A binder at this site on acetoacetate decarboxylase from an Anaerolineales bacterium had two kinds of chemistry to satisfy. The target's strands and loops offered a greasy surface rich in valine, while beside it lay a lysine and two arginines, whose long hydrocarbon stems end in positive charges.

Target sequence: MTITTTIAAMKTALQSINPTPQSAPAAVYAFPADIDSIAYNNDMVFEVMPEPVIVVSEYIAGEQVASRVGAVDVLTWEMEVLIFLAPGFYKDAHAAAAVEALMPGWLSGYNAVLRANKRLGGEIIAFGNVDGTGQLFRVPRKGHMSWNGKEYWGIPILQPVSTVIT

Starting design, a helical minibinder of 76 residues: HFKKYKVLGYDEDDDAILIDEDGNEYKGDELDELLKSIAETASREEIIEFLEDISDELSFESYAKIALKIIKYLKQ

In silico complex, binder last:
Amino acid sequence: MTITTTIAAMKTALQSINPTPQSAPAAVYAFPADIDSIAYNNDMVFEVMPEPVIVVSEYIAGEQVASRVGAVDVLTWEMEVLIFLAPGFYKDAHAAAAVEALMPGWLSGYNAVLRANKRLGGEIIAFGNVDGTGQLFRVPRKGHMSWNGKEYWGIPILQPVSTVIT
Amino acid sequence: HFKKYKVLGYDEDDDAILIDEDGNEYKGDELDELLKSIAETASREEIIEFLEDISDELSFESYAKIALKIIKYLKQ
């Protein structure tokens, strides 16, 4: 299991997201594996965004958990899930209000994807923090996201995960 | 020989109760001792098999508690 294959599995799982009242996103990408598809669609999707787009990437490099000699190595790390809802050129107050209105449906839909994919097809041990804080994921800020030198409105999610390596 | 485990049910606090192939039940402190023993003695493949065997029968929260506790014991 690797960070790359885990991100790809998260991309696949998120294709089933149901963020009522919105429909499924136009696309879900794994970064950097889908870089060519993202670049191709950037002129058509990110700049216009008639439908939401999701990008999944690595956020924080993992901490390796040492085990008994040669038995188990666990990597604890975070995925970043960026839900792009509107281009950044929209007026800030209206875009911010729109994101706030859509956030409960998106977070409920996201939670449902996690619940349906507890082990992410075997790519992870679990979602969540090892320290047992009780918070499954966090939204560190509302509204603005930056990606590839451009600004967007949306929902940035930080998702702790644990994976078995080697 | 690493034992096979299944989910028997839930206790009064909605925490999992496991049962092994010999019929021994594990809940509360006994479950916690089992998870620590698995973290201290099981191979990578045995830990993965244990988690696979119970994951589909548990709620998300109950599974996560078990899985993350094993990782916590691996960290010491």
């Amino acid at each position: 299991m690797t960070i790359t294959t885990t991100i790809a599995a998260m991309k696949t799982a998120l294709q089933s997201i149901n963020p009522t009242p919105q429909s499924a996103p136009a696309a879900v990408y794994a970064f950097p594996a889908d870089i060519d598809s993202i670049a191709y669609n950037n002129d058509m999707v990110f700049e216009v965004m008639p439908e939401p787009v999701i990008v999944v990437s690595e956020y924080i490099a993992g901490e390796q958990v040492a085990s008994r000699v040669g038995a188990v190595d666990v990597l604890t790390w975070e995925m970043e899930v960026l839900i792009f809802l509107a281009p950044g050129f929209y007026k800030d107050a209206h875009a911010a209000a729109a994101v706030e209105a859509l956030m409960p449906g998106w977070l409920s839909g996201y939670n449902a994807v996690l619940r349906a994919n507890k082990r992410l097809g075997g790519e992870i041990i679990a979602f969540g923090n090892v320290d047992g804080t009780g918070q499954l994921f966090r939204v560190p800020r509302k509204g603005h996201m930056s990606w590839n030198g451009k600004e967007y409105w949306g929902i940035p999610i930080l998702q702790p995960v644990s994976t078995v390596i080697t | 020989h690493f034992k096979k485990y299944k989910v028997l049910g839930y206790d009064e606090d909605d925490d999992a109760i496991l049962i092994d192939e010999d019929g021994n039940e594990y809940k509360g402190d006994e479950l916690d001792e089992l998870l620590k023993s698995i973290a201290e003695t099981a191979s990578r493949e045995e830990i993965i098999e244990f988690l696979e065997d119970i994951s589909d029968e548990l709620s998300f929260e109950s599974y996560a508690k078990i899985a993350l506790k094993i990782i916590k014991y691996l960290k010491q």

Nothing here was measured: the structures and all effects on binding are a structure prediction model's estimates, presumably reasonable ones. At each step a script made one substitution in the parent sequence, meaning the best binder design so far, and the variant was compared with that parent.

## Step 1: p.Glu61Arg

The substitution p.Glu61Arg, in the binder's third helix, ranked lower than the starting design. Glu61 had formed a salt bridge with target Arg115, whereas the arginine found no stable partner, and binder Ile48 also lost contact with target Val164. Replacing an attraction with two like charges probably accounted for the drop. The parent sequence was kept.

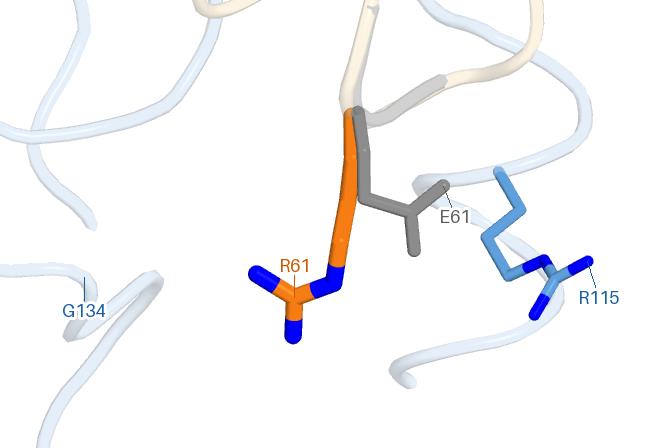
The p.Glu61Arg site with target Arg115 and Gly134, showing the old side chain in gray, the new one in orange and target residues in blue. Each close-up shows one of several predicted models, with close polar atoms joined by dashes; a bond that most other predictions lack is treated as absent in the text.

## Step 2: p.Phe60Tyr

With p.Phe60Tyr in helix 3, computed binding went down sharply, and the variant was dropped. Both rings lay against target Leu114, Arg115, Lys118, Phe127 and Leu136, and the only contact lost was between binder Ser55 and target Arg119. That hardly explained so large a fall. Possibly the added hydroxyl was crowded or lacked a hydrogen-bond partner.

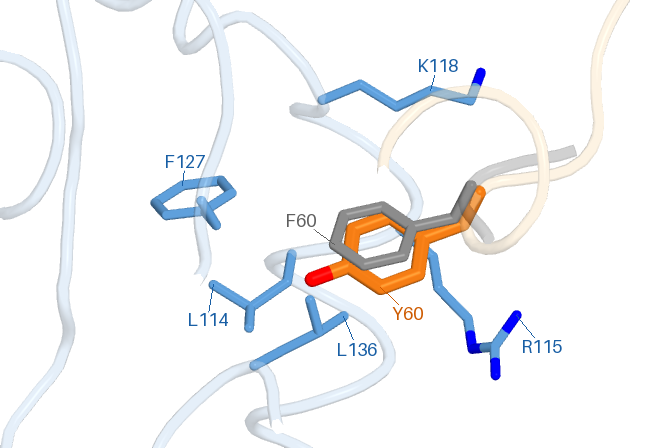
The p.Phe60Tyr substitution among target Leu114, Arg115, Lys118, Phe127 and Leu136.

## Step 3: p.Arg44Ile

In helix 2, p.Arg44Ile was superior by the score and entered the parent sequence. Arginine had rested on target Val72, Val164 and Thr166; isoleucine kept just the two valines. A branched hydrocarbon plausibly suited this nonpolar patch better than a long, charged side chain. Binder Ser55 again lost its packing with target Arg119, so that contact appeared dispensable.

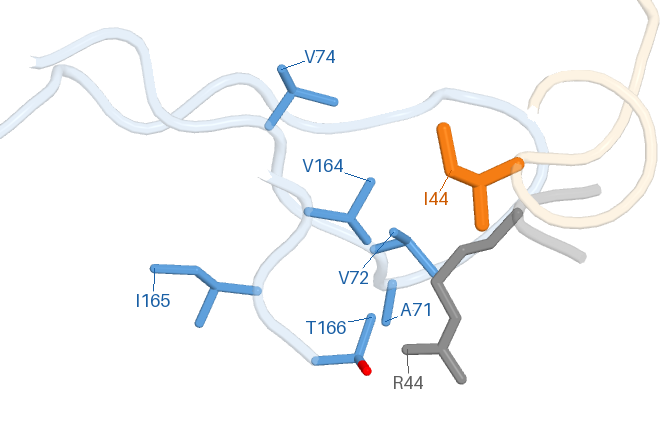
The p.Arg44Ile site, with target residues including Val72, Val164 and Thr166.

## Step 4: p.Ile71Phe

The helix 3 substitution p.Ile71Phe ranked far lower and was discarded. The ring retained isoleucine's contacts with target Val74, Ile125 and Val130 and also reached Ser162 and Val164. Binder Leu51 and Ser55 gained packing against target Ile125 and Arg119, respectively, but binder Ile48 lost Val164. The ring may have intruded on the space used by helix 2, giving more contacts but a poorer fit.

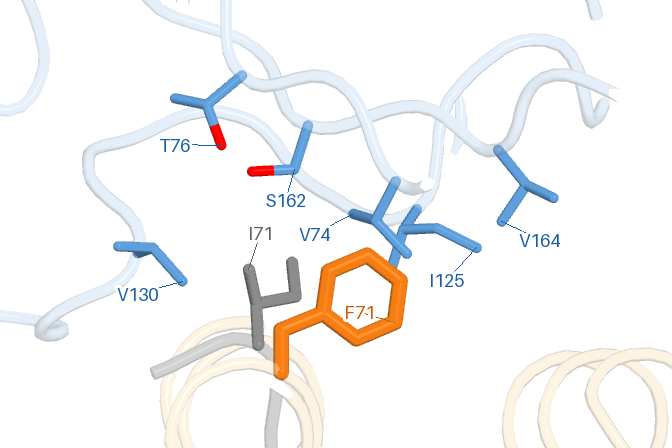
The p.Ile71Phe substitution beside target Val74, Thr76, Ile125, Val130, Ser162 and Val164.

## Step 5: p.Tyr63Ala

Computed binding fell steeply with p.Tyr63Ala in helix 3, so the parent sequence stood. Tyrosine had lain against target Lys118 and Arg119 while hydrogen bonding to Arg119 and the backbone of Ile125. The alanine variant could not be placed on the target with confidence, which suggested that the tyrosine was an anchor.

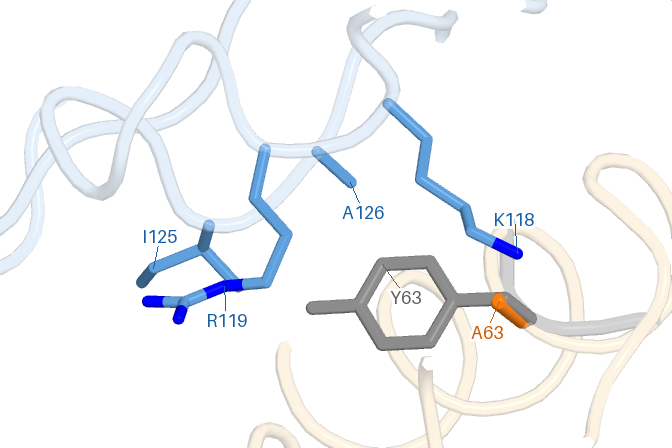
The p.Tyr63Ala variant laid onto the earlier design's pose, with target Lys118, Arg119, Ile125 and Ala126.

## Step 6: p.Glu61Asp

Shortening an acidic side chain in helix 3, p.Glu61Asp, produced a design that ranked higher. Aspartate made the same salt bridge to target Arg115 as glutamate, so the contacts alone did not explain the gain. With one methylene fewer, it may have given up less freedom on pairing. The parent sequence now carried both Ile44 and Asp61.

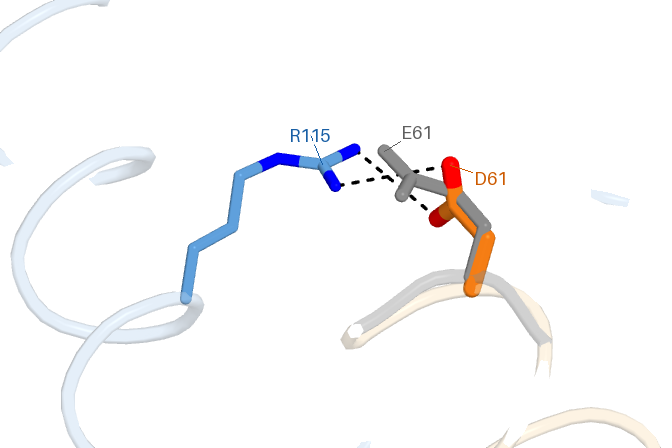
The p.Glu61Asp substitution next to target Arg115.

## Step 7: p.Leu68Met

The variant p.Leu68Met, also in helix 3, was inferior by the score and was set aside. Leucine had covered target Ala126, Gly128, Asn129 and Val130, where a strand runs into a loop. Methionine kept all but Asn129. Its flexible, unbranched chain probably matched this surface less closely, despite being similarly hydrophobic.

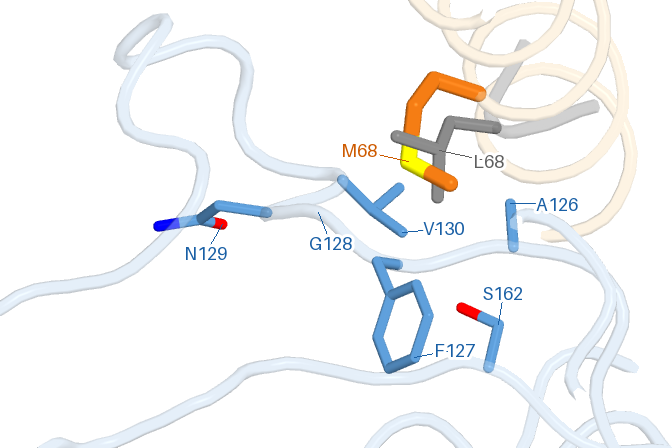
The p.Leu68Met site with target Ala126 through Val130, and Ser162.

## Step 8: p.Glu52Ala

After p.Glu52Ala in helix 2, computed binding was about the same, and the parent sequence was retained. The salt bridge to target Arg119 gave way to a glancing contact, and binder Tyr63 lost its hydrogen bond to that arginine. Either these interactions were worth little, or alanine's preference for helices offset their loss.

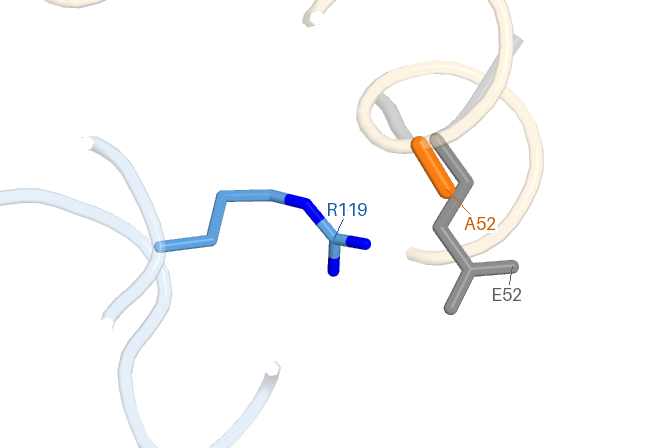
The p.Glu52Ala substitution beside target Arg119.

## Step 9: p.Phe60Glu

The design with p.Phe60Glu ranked lower and was not carried forward. Glutamate still touched target Arg115, Lys118 and Leu136 but lacked the ring's contacts with Leu114 and Phe127. Binder Asp61 lost its salt bridge to Arg115, target Ala126 packed against binder Tyr63 instead of Leu68, and binder Glu52 gained packing with target Arg119.

Both replacements for Phe60 added polarity, which pointed to a pocket that preferred a plain hydrocarbon ring. The contacts did not reveal why tyrosine, tested on an earlier parent, had cost more.

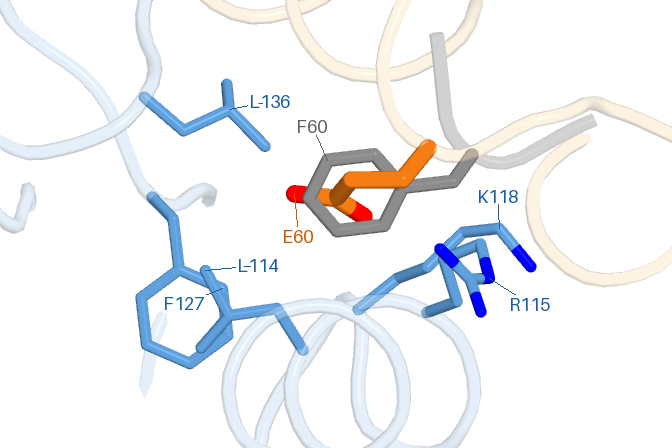
The p.Phe60Glu site with target Leu114, Arg115, Lys118, Phe127 and Leu136.

## Step 10: p.Glu52Pro

Computed binding went down with p.Glu52Pro, and glutamate stayed. Proline rested against target Arg119 without a salt bridge, and the hydrogen bond from binder Tyr63 to Arg119 disappeared. Alanine had incurred the same losses without penalty, so the likelier cause was strain in helix 2, since proline lacks the amide hydrogen that a helical backbone uses.

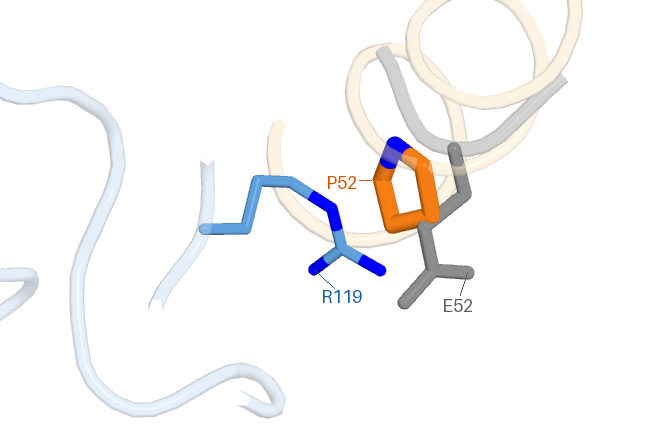
The p.Glu52Pro substitution alongside target Arg119.

## Step 11: p.Lys75Arg

Near the end of helix 3, p.Lys75Arg ranked about level with the parent sequence and was not adopted. Lysine had only grazed target Ser67 and Val130, whereas arginine settled against Val65 and Val130. Extra contact from a flexible residue so near the binder's terminus apparently added little.

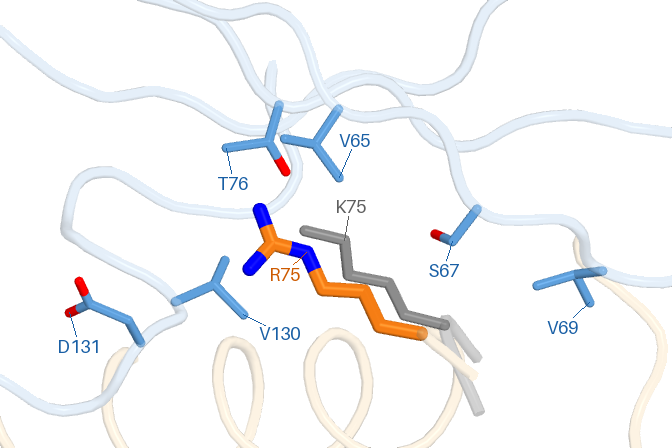
The p.Lys75Arg site, with target residues including Val65, Ser67 and Val130.

## Step 12: p.Ala67Ile

By the score, p.Ala67Ile in the middle of helix 3 was far inferior, and it was rejected. Alanine had made only light contact with target Ile125 and Ala126, and the variant yielded no reliable binding arrangement. That light contact may have marked a tight gap, where a larger side chain would hold the helix away from the target strand.

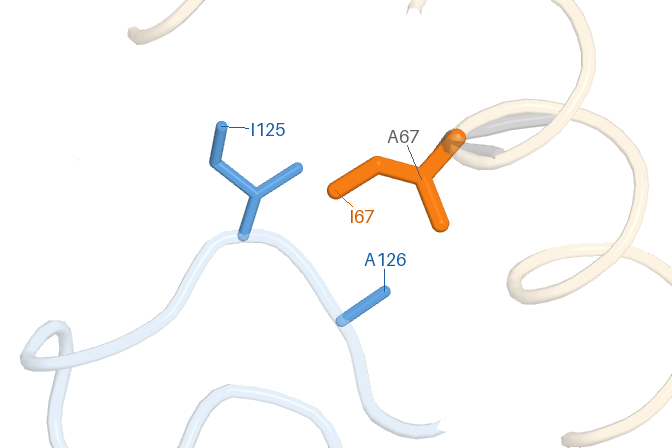
The p.Ala67Ile variant laid onto the earlier design's pose, with target Ile125 and Ala126.

## Step 13: p.Asp61Met

The substitution p.Asp61Met sent computed binding far down, leaving the parent sequence unchanged. The salt bridge with target Arg115 vanished, and methionine merely brushed target Leu136. Such a faint hydrophobic contact seemed a poor exchange for a charge pair.

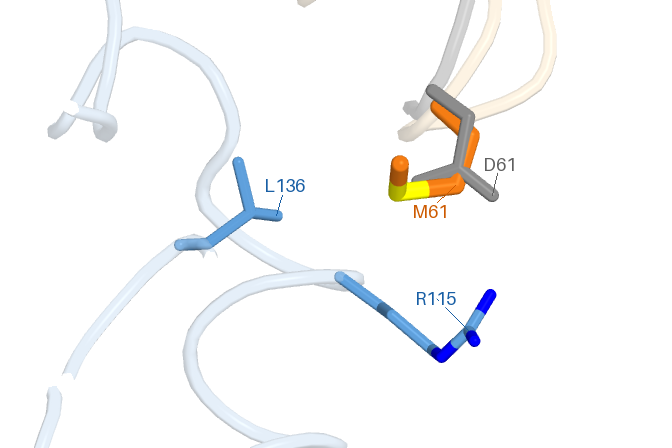
The p.Asp61Met substitution with target Arg115 and Leu136.

## Step 14: p.Ala67Thr

With p.Ala67Thr the design ranked much lower, and alanine was kept. Where alanine had sat lightly by target Ile125 and Ala126, threonine left the binder's placement uncertain. Threonine is smaller and more polar than isoleucine, but both branch at the beta carbon. Bulk near the backbone, a weaker preference for helices, or both could have explained the two results.

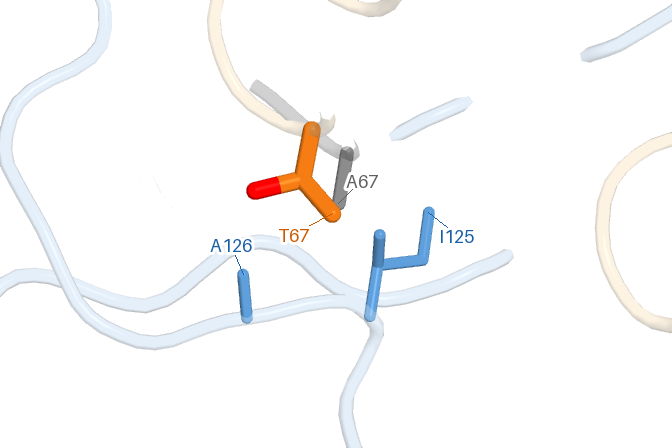
The p.Ala67Thr site beside target Ile125 and Ala126.

## Step 15: p.Leu51Phe

In helix 2, p.Leu51Phe proved inferior by the score and was dropped. Leucine had scarcely reached target Ile125 in the parent, while the ring packed against it, and binder Leu74 gained contact with target Val72. Binder Glu52 lost its salt bridge to target Arg119, but that loss had been tolerated in step 8. The cause remained unclear, though the ring may have shifted the helix unfavorably.

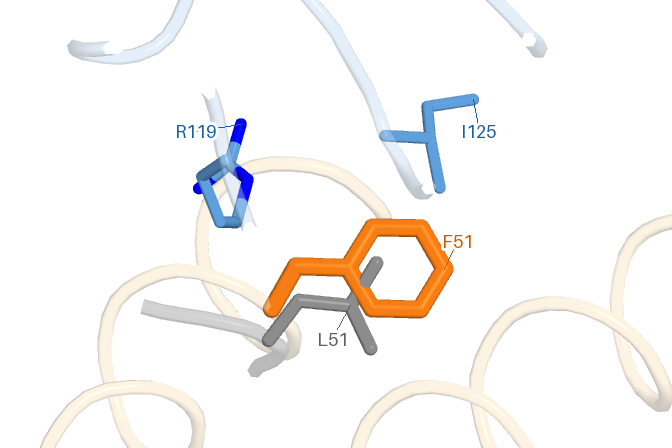
The p.Leu51Phe substitution near target Arg119 and Ile125.

## Step 16: p.Ala64Asp

Computed binding held roughly steady with p.Ala64Asp in helix 3, so the parent sequence stayed as it was. Alanine had skimmed target Phe127; aspartate hydrogen bonded to its backbone, and binder Leu74 picked up a contact with target Ser67. The cost of stripping water from the carboxylate may have cancelled the benefit of the new bond.

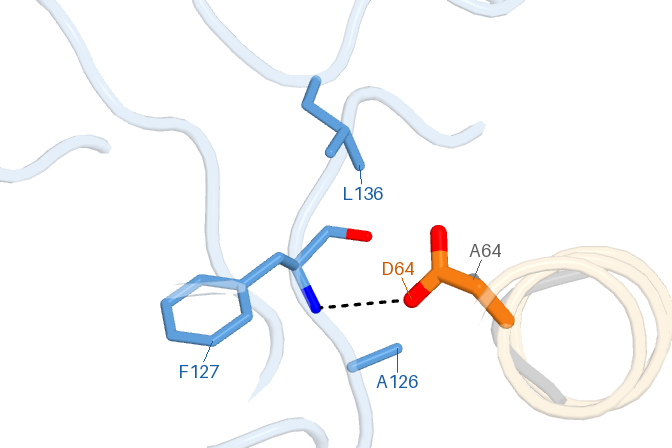
The p.Ala64Asp site with target Ala126, Phe127 and Leu136.

## Step 17: p.Asp61Ala

The variant p.Asp61Ala ranked far below the parent sequence and was discarded. Alanine made no lasting contact with the target in place of the salt bridge to Arg115. Because alanine is small and suits helices, crowding or backbone strain was unlikely. The missing negative charge was the simplest explanation, and it also fitted the arginine and methionine results.

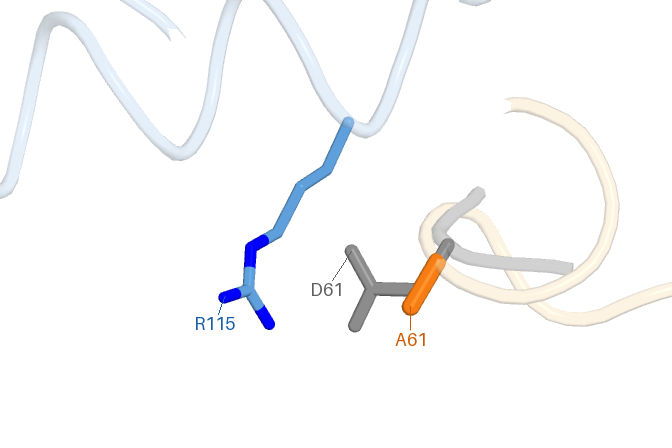
The p.Asp61Ala substitution near target Arg115.

## Step 18: p.Tyr63Phe

Removing a single hydroxyl through p.Tyr63Phe made the design greatly inferior by the score, and tyrosine was retained. The ring still lay on target Lys118 and Arg119, but the hydrogen bonds to Arg119 and the Ile125 backbone were gone, and binder Leu68 lost target Ala126. Since the bond to Arg119 had been lost without penalty in step 8, the backbone bond was probably the one that mattered more.

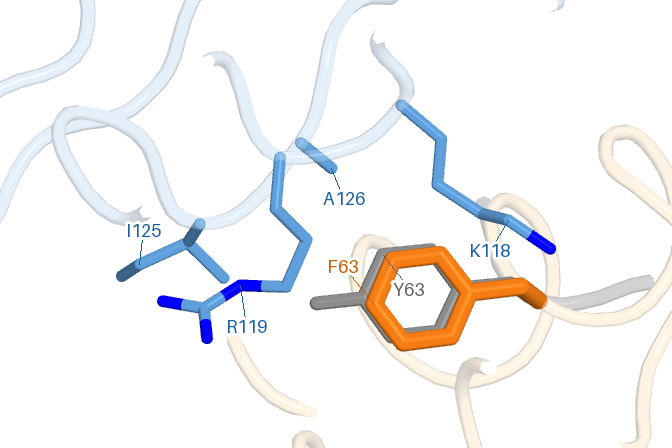
The p.Tyr63Phe site with target Lys118, Arg119, Ile125 and Ala126.

## The resulting design

The best design carried p.Arg44Ile and p.Glu61Asp. It ranked higher than the starting design, and its interface was predicted with confidence.

Final sequence: HFKKYKVLGYDEDDDAILIDEDGNEYKGDELDELLKSIAETASIEEIIEFLEDISDELSFDSYAKIALKIIKYLKQ

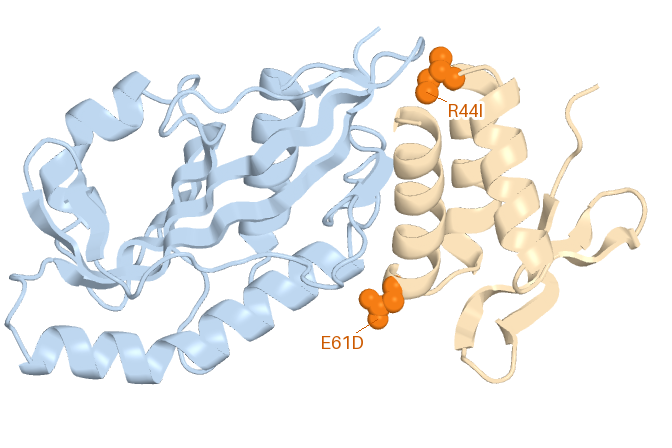
The whole final complex, with the target in pale blue, the binder in pale orange and the side chains that differ from the start as orange spheres.

## What this target wanted from a binder

At the positively charged part of the site, the predictions favored three side chains on binder helix 3. Position 60 did best with phenylalanine, set among target Leu114, Arg115, Lys118, Phe127 and Leu136. Position 61 called for an acid facing target Arg115, preferably aspartate. Position 63 called for tyrosine, with its ring on target Lys118 and Arg119 and its hydroxyl reaching the Ile125 backbone. Binder Ser55 and Leu58 added backbone hydrogen bonds to target Lys118, although neither position was varied.

On the greasy surface, the predictions favored branched aliphatic residues: binder Ile44 against target Val72 and Val164, Leu68 over the strand and loop around target Gly128, and Ile71 against target Val74, Ile125 and Val130. Binder Ile48, also never varied, joined this packing, and position 67 did best as a small alanine.

The changes to avoid, by the same predictions, were added polarity at binder position 60, loss of the acid at 61 or the hydroxyl at 63, beta-branched residues at 67, methionine at 68, phenylalanine at 51 or 71, and proline at 52. Alanine at 52, aspartate at 64 and arginine at 75 were each tolerated. Additional contacts alone did not raise computed binding, and both gains came from shorter side chains that kept their main partners on the target.